# Reading a nanobody interface on a response regulator

A valine sits on a short loop between two helices, with lysines before it and a pair of arginines after it. It marks the site considered here, on an actinomycete response regulator transcription factor.

Target sequence: MMSFALRERRVSPVEPRQVDSLLTPREREVADLVAQGMSSKDVAAKLVISRRTVDVHVEHIFAKLGFNSRTQIATWVVQQRAPESSDR

Starting nanobody: QVQLAESGGGLVQAGGSLRLSCAASGRLSDFDGAGWFRQAPGKERDFVAGIDLDTGTTYYADSVKGRFTITRDNYKNTLYLQMDSLKPEDTAVYYCKGVLEDDYTGPSYEVWGQGTLVTVSS

Co-folded model of the target and the binder:
């Protein structure tokens, strides 16, 4: 199956928009706050939504990214988009 | 049904201060969380400040840190937003929001106030 002659895949070095496409805007917001070390209670308080809603978002992020821990979310977010964090 | 009603908006010069109030029709302590949002003309509603009503921990948007303070008064069932050092960019309709996450009476839900206009002139 030739998917797309696009089998000549060169590694695309950066695909930040693909990450954005996978996560909804709210999921991305939750992932960013989790990366800052916030618990579900802290995230819920900051976004002014329920803790259950936050936990549902975290579960969806796990499923979409293939993760099973909040630490994996945090590491992934930092590696994907935080050049300023790198400077610090 | 619990309702939220904002007051205290108005016209103020840059550098001035206002205090917004958000009165709950029931007990404010029954909410799990509460906060303030604002919507400038032509923009989406943006987060301003939030408070965990269980622990008292507060959160602020970066654009208002150090200038705005969220507080609550459980006796008066009122949430407050003290806004100091106001800038024209703070001009918006300000909305109070509460979250009820009550396993006893049904699913969680959000409650919004009607909004109060703050205009900061240069």
């Amino acid at each position: 199956m030739m998917s797309f002659a696009l089998r000549e895949r060169r590694v695309s070095p950066v695909e930040p928009r693909q990450v954005d496409s996978l996560l909804t805007p709210r999921e991305r917001e939750v992932a960013d706050l989790v990366a800052q070390g916030m618990s579900s209670k802290d995230v819920a308080a900051k976004l002014v939504i329920s803790r259950r809603t936050v936990d549902v978002h975290v579960e969806h992020i796990f499923a979409k990214l293939g993760f099973n821990s909040r630490t994996q979310i945090a590491t992934w977010v930092v590696q994907q988009r935080a050049p300023e964090s790198s400077d610090r | 049904q619990v309702q939220l009603a904002e007051s205290g908006g108005g016209l103020v010069q840059a550098g001035g201060s206002l205090r917004l109030s958000c009165a709950a029709s029931g007990r404010l302590s029954d909410f799990d969380g509460a906060g303030w949002f604002r919507q400038a003309p032509g923009k989406e509603r943006d987060f301003v400040a939030g408070i965990d009503l269980d622990t008292g921990t507060t959160y602020y948007a970066d654009s208002v840190k150090g200038r705005f303070t969220i507080t609550r008064d459980n006796y008066k069932n009122t949430l407050y937003l003290q806004m100091d050092s106001l800038k024209p960019e703070d001009t918006a309709v300000y909305y109070c929001k509460g979250v009820l996450e009550d396993d006893y009476t049904g699913p969680s839900y959000e409650v919004w106030g009607q909004g109060t206009l703050v205009t900061v002139s240069s």

Numbering is sequential along each chain, with no antibody scheme applied. All structures and binding changes are computational predictions, not measurements.

Initially, binder F37, F47, K97 and V99 gather around that valine, target V48, while binder D52 and D54 form salt bridges with target K41. Each variant is built on the best design so far, the incumbent, and compared with it.

## T55S + E101D

With T55S + E101D installed, the nanobody is predicted to be a superior binder, and it becomes the incumbent. In CDR2, T55 only grazes target K41, and serine makes no lasting contact. In CDR3, the shorter D101 stays against target S50 but gives up R51, while binder G106 gains a backbone hydrogen bond to target R52. Neither substitution can be credited alone.

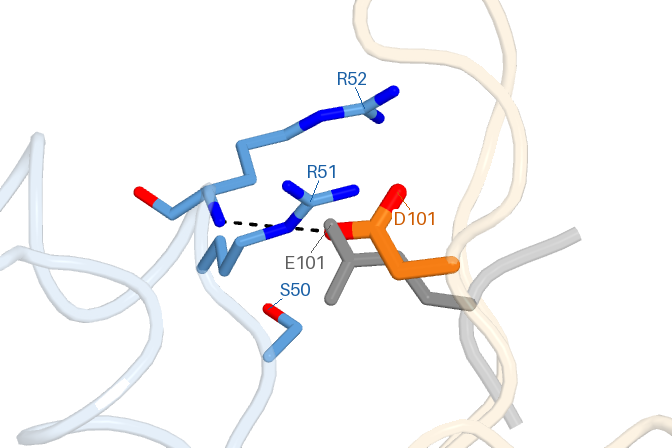
E101D beside target S50, R51 and R52, with the old side chain gray, the new one orange and target residues blue. The close-ups each come from a single predicted structure, whose polar contacts are dashed; the text counts only contacts that most of the models share.

## Y59Q

There is reason to expect that Y59Q makes binding stronger, so it is kept. The CDR2 tyrosine rests on target A45 and K46; glutamine also reaches M38 and D42. The pose shifts: binder D52 and D54 leave target K41, and D52 pairs with R51. A slimmer, flexible polar side chain may let the nanobody settle differently against this helix.

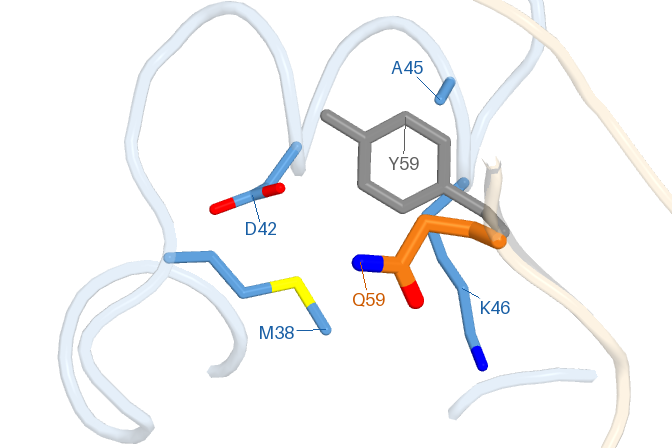
Y59Q with target M38, D42, A45 and K46, the old binder overlaid on the new pose.

## G106R + P107R

The predicted affinity conferred by G106R + P107R exceeds the incumbent's, and both are carried forward. Neither CDR3 position holds the target steadily beforehand; afterwards, R106 merely brushes target R52 and R107 has no stable contact. Binder D103, however, gains a salt bridge to R52. Replacing glycine and proline may act indirectly, by reshaping the loop.

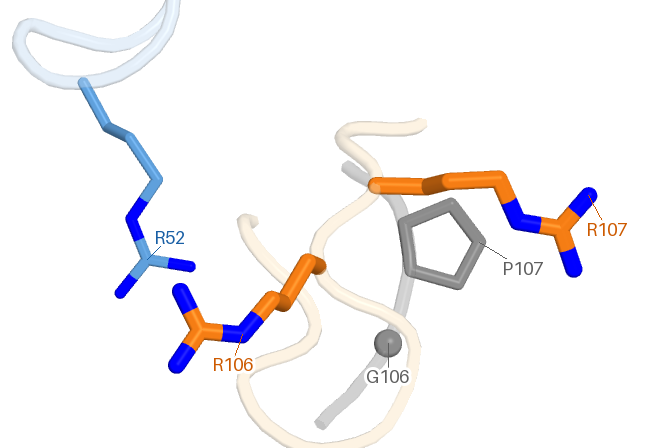
G106R + P107R near target R52, the old binder overlaid on the new pose.

## V99M + D101S

The V99M + D101S variant is predicted to bind far more weakly than the incumbent, with no reliable pose. In the incumbent's CDR3, V99 packs against target V48 and I49, while D101 hydrogen-bonds to S50 and forms a salt bridge with R52. Methionine may crowd the hydrophobic patch, and serine removes the charge; either could be responsible.

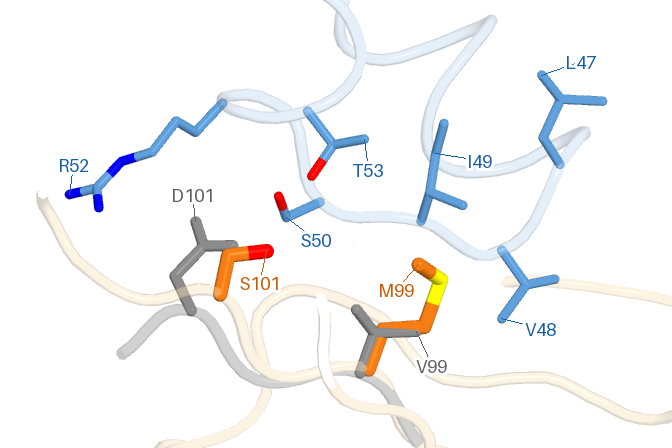
V99M + D101S on the incumbent's pose, with target V48, I49, S50 and R52.

## G35F + K97D

In the model, G35F + K97D greatly destabilizes the complex, leaving its geometry uncertain. Binder G35, in CDR1, lies just within reach of target V48, and K97, in CDR3, packs on that valine and hydrogen-bonds to its backbone. Aspartate cannot donate that bond, and phenylalanine may not fit.

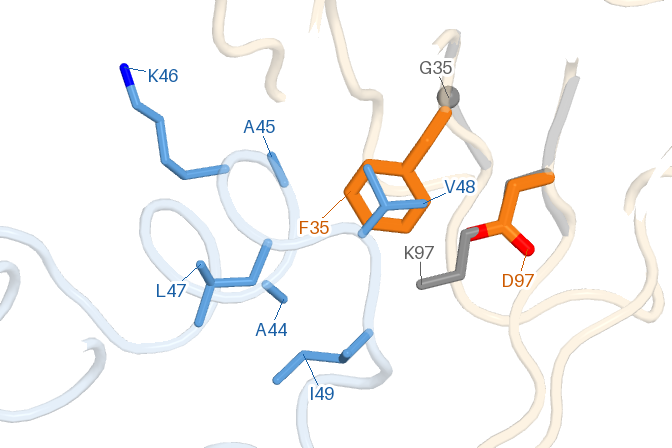
G35F + K97D on the incumbent's pose, with target residues A44 through I49.

## G35S + I51E

When G35S + I51E is introduced, predicted binding declines sharply, and no dependable pose emerges. Binder I51, in CDR2, scarcely meets target A45. This position usually faces a nanobody's core, where a charge would be costly, but the serine beside target V48 could also be to blame.

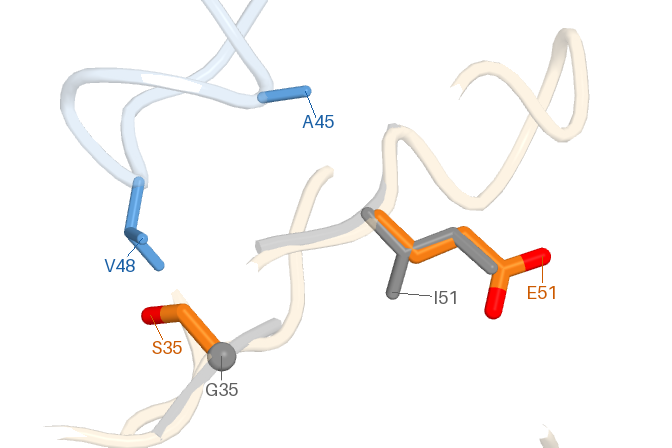
G35S + I51E on the incumbent's pose, with target A45 and V48.

## D103Y

With D103Y installed, the nanobody is expected to be a roughly equivalent binder, and the incumbent stays. The aspartate's salt bridge to target R52 disappears, and tyrosine finds no steady partner. That bridge appears dispensable, perhaps because binder D101 also pairs with R52.

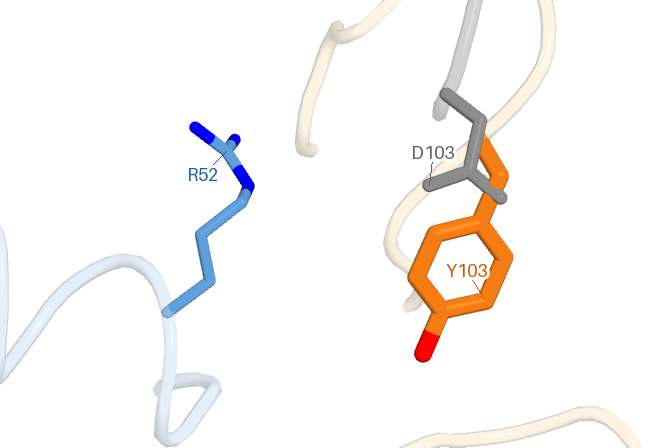
D103Y near target R52.

## G35R

There is reason to expect that G35R makes binding much weaker. Glycine only just touches target V48, and with arginine the binder cannot be placed confidently. This lone substitution suggests that glycine matters for the room it leaves, or for local structure.

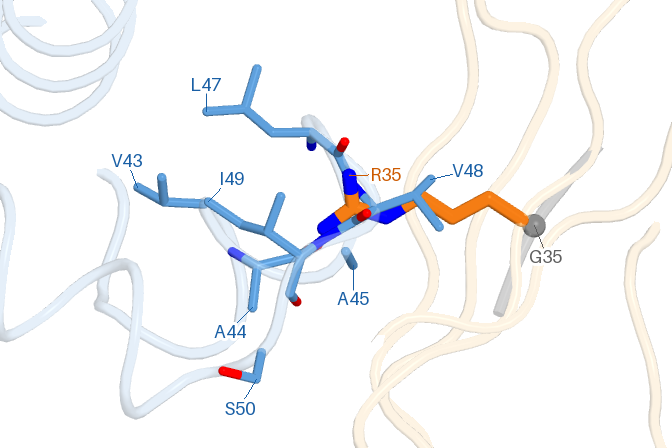
G35R on the incumbent's pose, with target A45, V48 and neighbouring residues.

## G35P + T57V

The computed affinity conferred by G35P + T57V trails the incumbent's by a wide margin, and the pose is unresolved. Binder T57, in CDR2, normally lies against target K41 and D42. Valine keeps its shape but loses the hydroxyl beside these charges, while proline may distort the strand facing target V48.

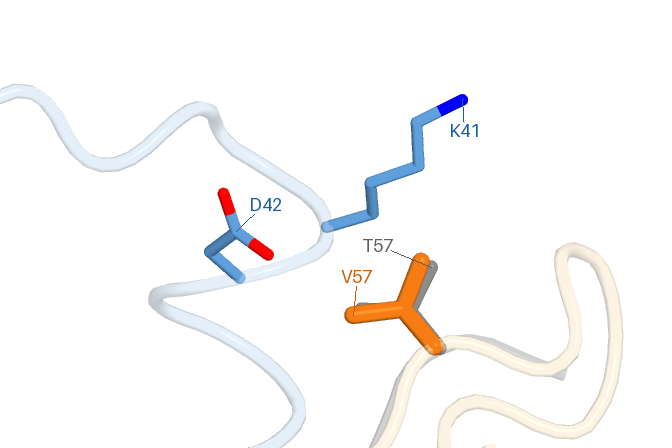
T57V on the incumbent's pose, with target K41 and D42.

## S55P + T57D

The S55P + T57D variant is modelled as binding far more weakly, without a trustworthy pose. Binder S55 lightly touches target K41 and R51, and proline could strain this CDR2 turn. Aspartate at 57 might attract target K41 but repel D42.

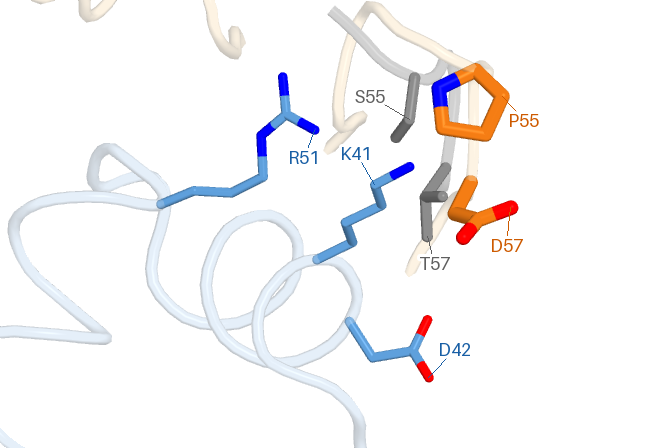
S55P + T57D with target K41, D42 and R51.

## T57G + D103G

T57G + D103G is predicted to destabilize the complex severely. Glycine at 57 loses the packing on target K41 and D42 and only skims A45. Glycine at 103 releases target R52, and binder D101 loses its hydrogen bond to S50. Since D103Y is tolerated, suspicion falls on T57G, although glycine could also loosen CDR3.

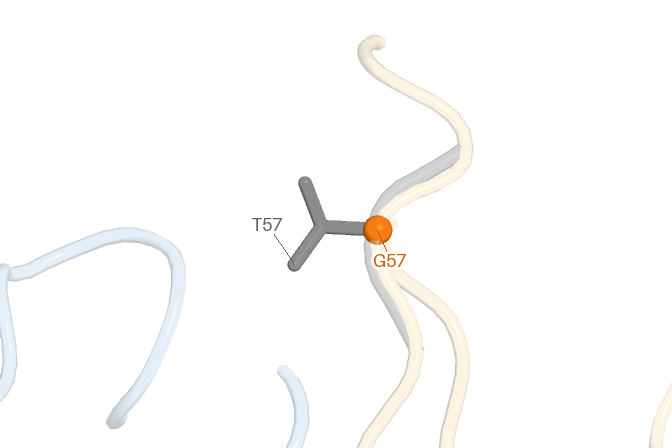
T57G, with the old binder overlaid on the new pose and no target residue close enough to draw.

## T57M

When T57M is introduced, computed binding declines steeply. Methionine still meets target K41 and D42 and adds A45, and binder D101 gains a hydrogen bond to the backbone of target R52. Binder D54, however, loses its salt bridge to target R51. The contacts do not fully explain so large a loss; threonine's particular shape and polarity may be needed together.

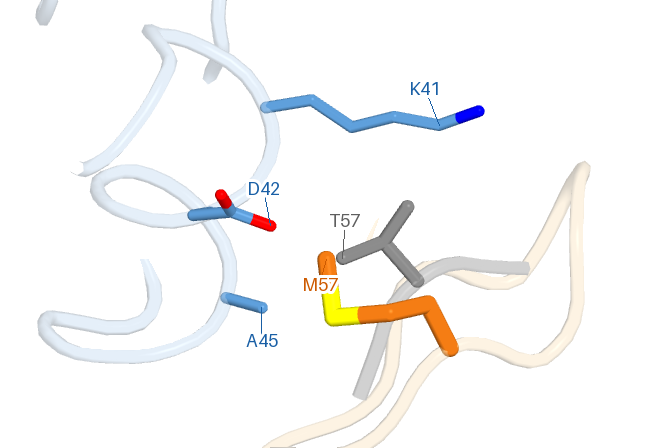
T57M with target K41, D42 and A45.

## G35W + D103L

With G35W + D103L installed, the nanobody is predicted to be a far inferior binder, with no convincing placement. Leucine cannot form the salt bridge to target R52, but neither can the tolerated tyrosine. Tryptophan crowding target V48 is the likelier cause.

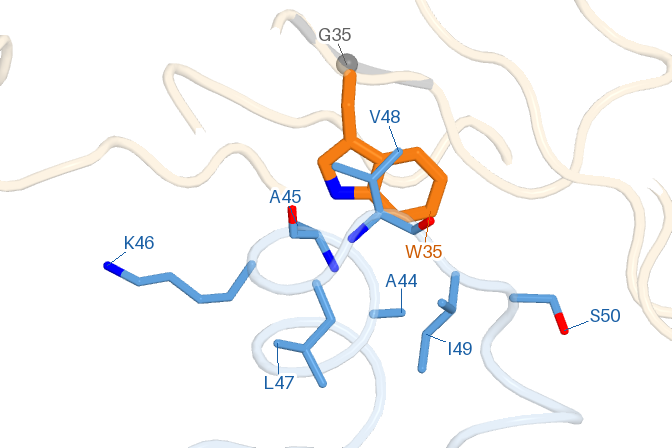
G35W on the incumbent's pose, with target residues A44 through S50.

## G50V + T57S

There is reason to expect that G50V + T57S makes binding much weaker, and the pose is left in doubt. Binder G50, in CDR2, skims target A45 and V48, so valine may intrude there. Serine keeps the hydroxyl at 57 but offers less packing against target K41 and D42.

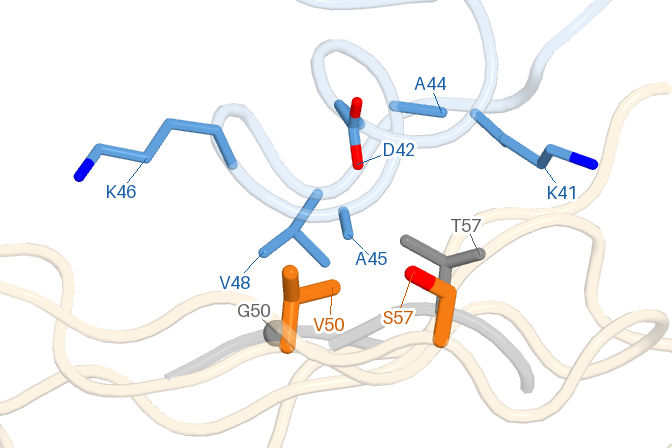
G50V + T57S on the incumbent's pose, with target K41, D42, A45 and V48.

## G35S + I51V

The predicted affinity conferred by G35S + I51V falls far below the incumbent's, again without a settled pose. Valine is a mild change at binder position 51, which hardly touches target A45. Even serine may therefore be unwelcome beside target V48, though G35S is never tested alone.

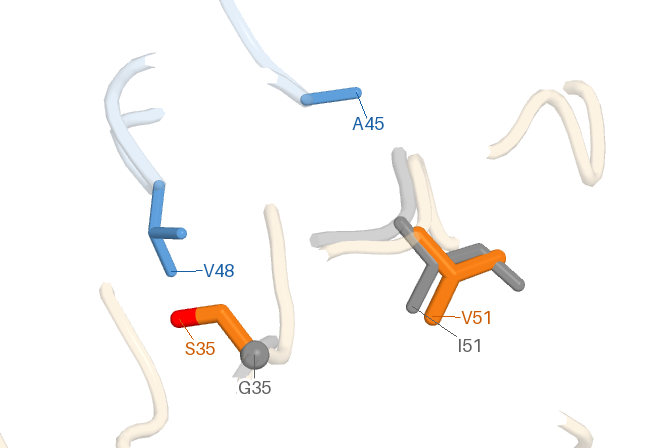
G35S + I51V on the incumbent's pose, with target A45 and V48.

## Q59Y

The Q59Y variant is predicted to bind more weakly than the incumbent, so glutamine stays. Tyrosine keeps target A45 and K46 but loses D42. Binder D52 returns to target K41, and both D52 and D54 release R51. This reversal supports the inference that position 59 steers which basic residue CDR2 engages.

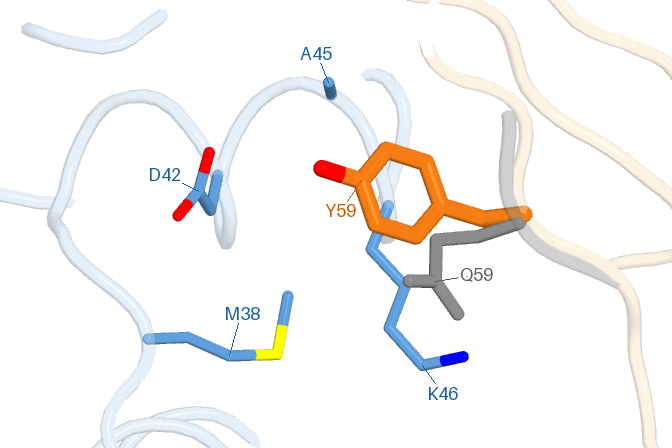
Q59Y with target M38, D42, A45 and K46, the old binder overlaid on the new pose.

## What this target wants

The best design carries T55S + Y59Q + E101D + G106R + P107R. It is predicted to bind far better than the starting nanobody, with moderate confidence in the modelled interface.

Final sequence: QVQLAESGGGLVQAGGSLRLSCAASGRLSDFDGAGWFRQAPGKERDFVAGIDLDSGTTQYADSVKGRFTITRDNYKNTLYLQMDSLKPEDTAVYYCKGVLDDDYTRRSYEVWGQGTLVTVSS

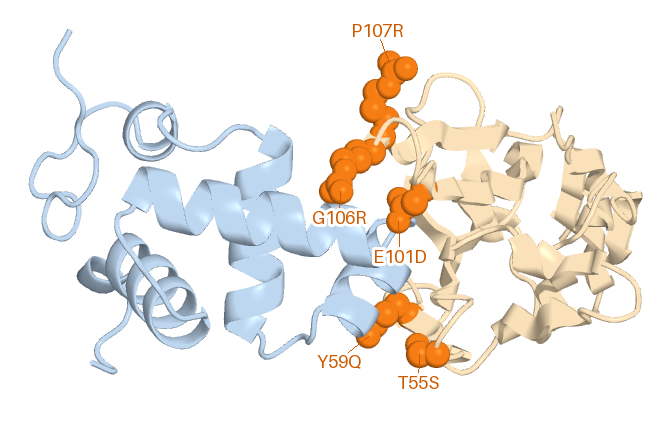
The final complex, with the target pale blue, the binder pale orange and side chains that differ from the start as orange spheres.

The predictions favor a close, largely hydrophobic cradle for target V48, made of binder F37, F47, V99 and K97, whose amine also bonds to the target backbone. Glycine is favored at binder 35, and possibly at 50, apparently to leave room.

Along the target helix, they favor threonine at binder 57, against K41 and D42, and glutamine over tyrosine at 59, against D42, A45 and K46. Acidic side chains meet the target's arginines: binder D52 and D54 at R51, and D101 at R52, with D101 and S108 also hydrogen-bonding to target S50. Position 103 can give up its charge, and the arginines at 106 and 107 seem to help indirectly.

The predictions argue against adding a side chain at 35 or replacing T57, and, from paired substitutions only, against disturbing K97, V99 or D101.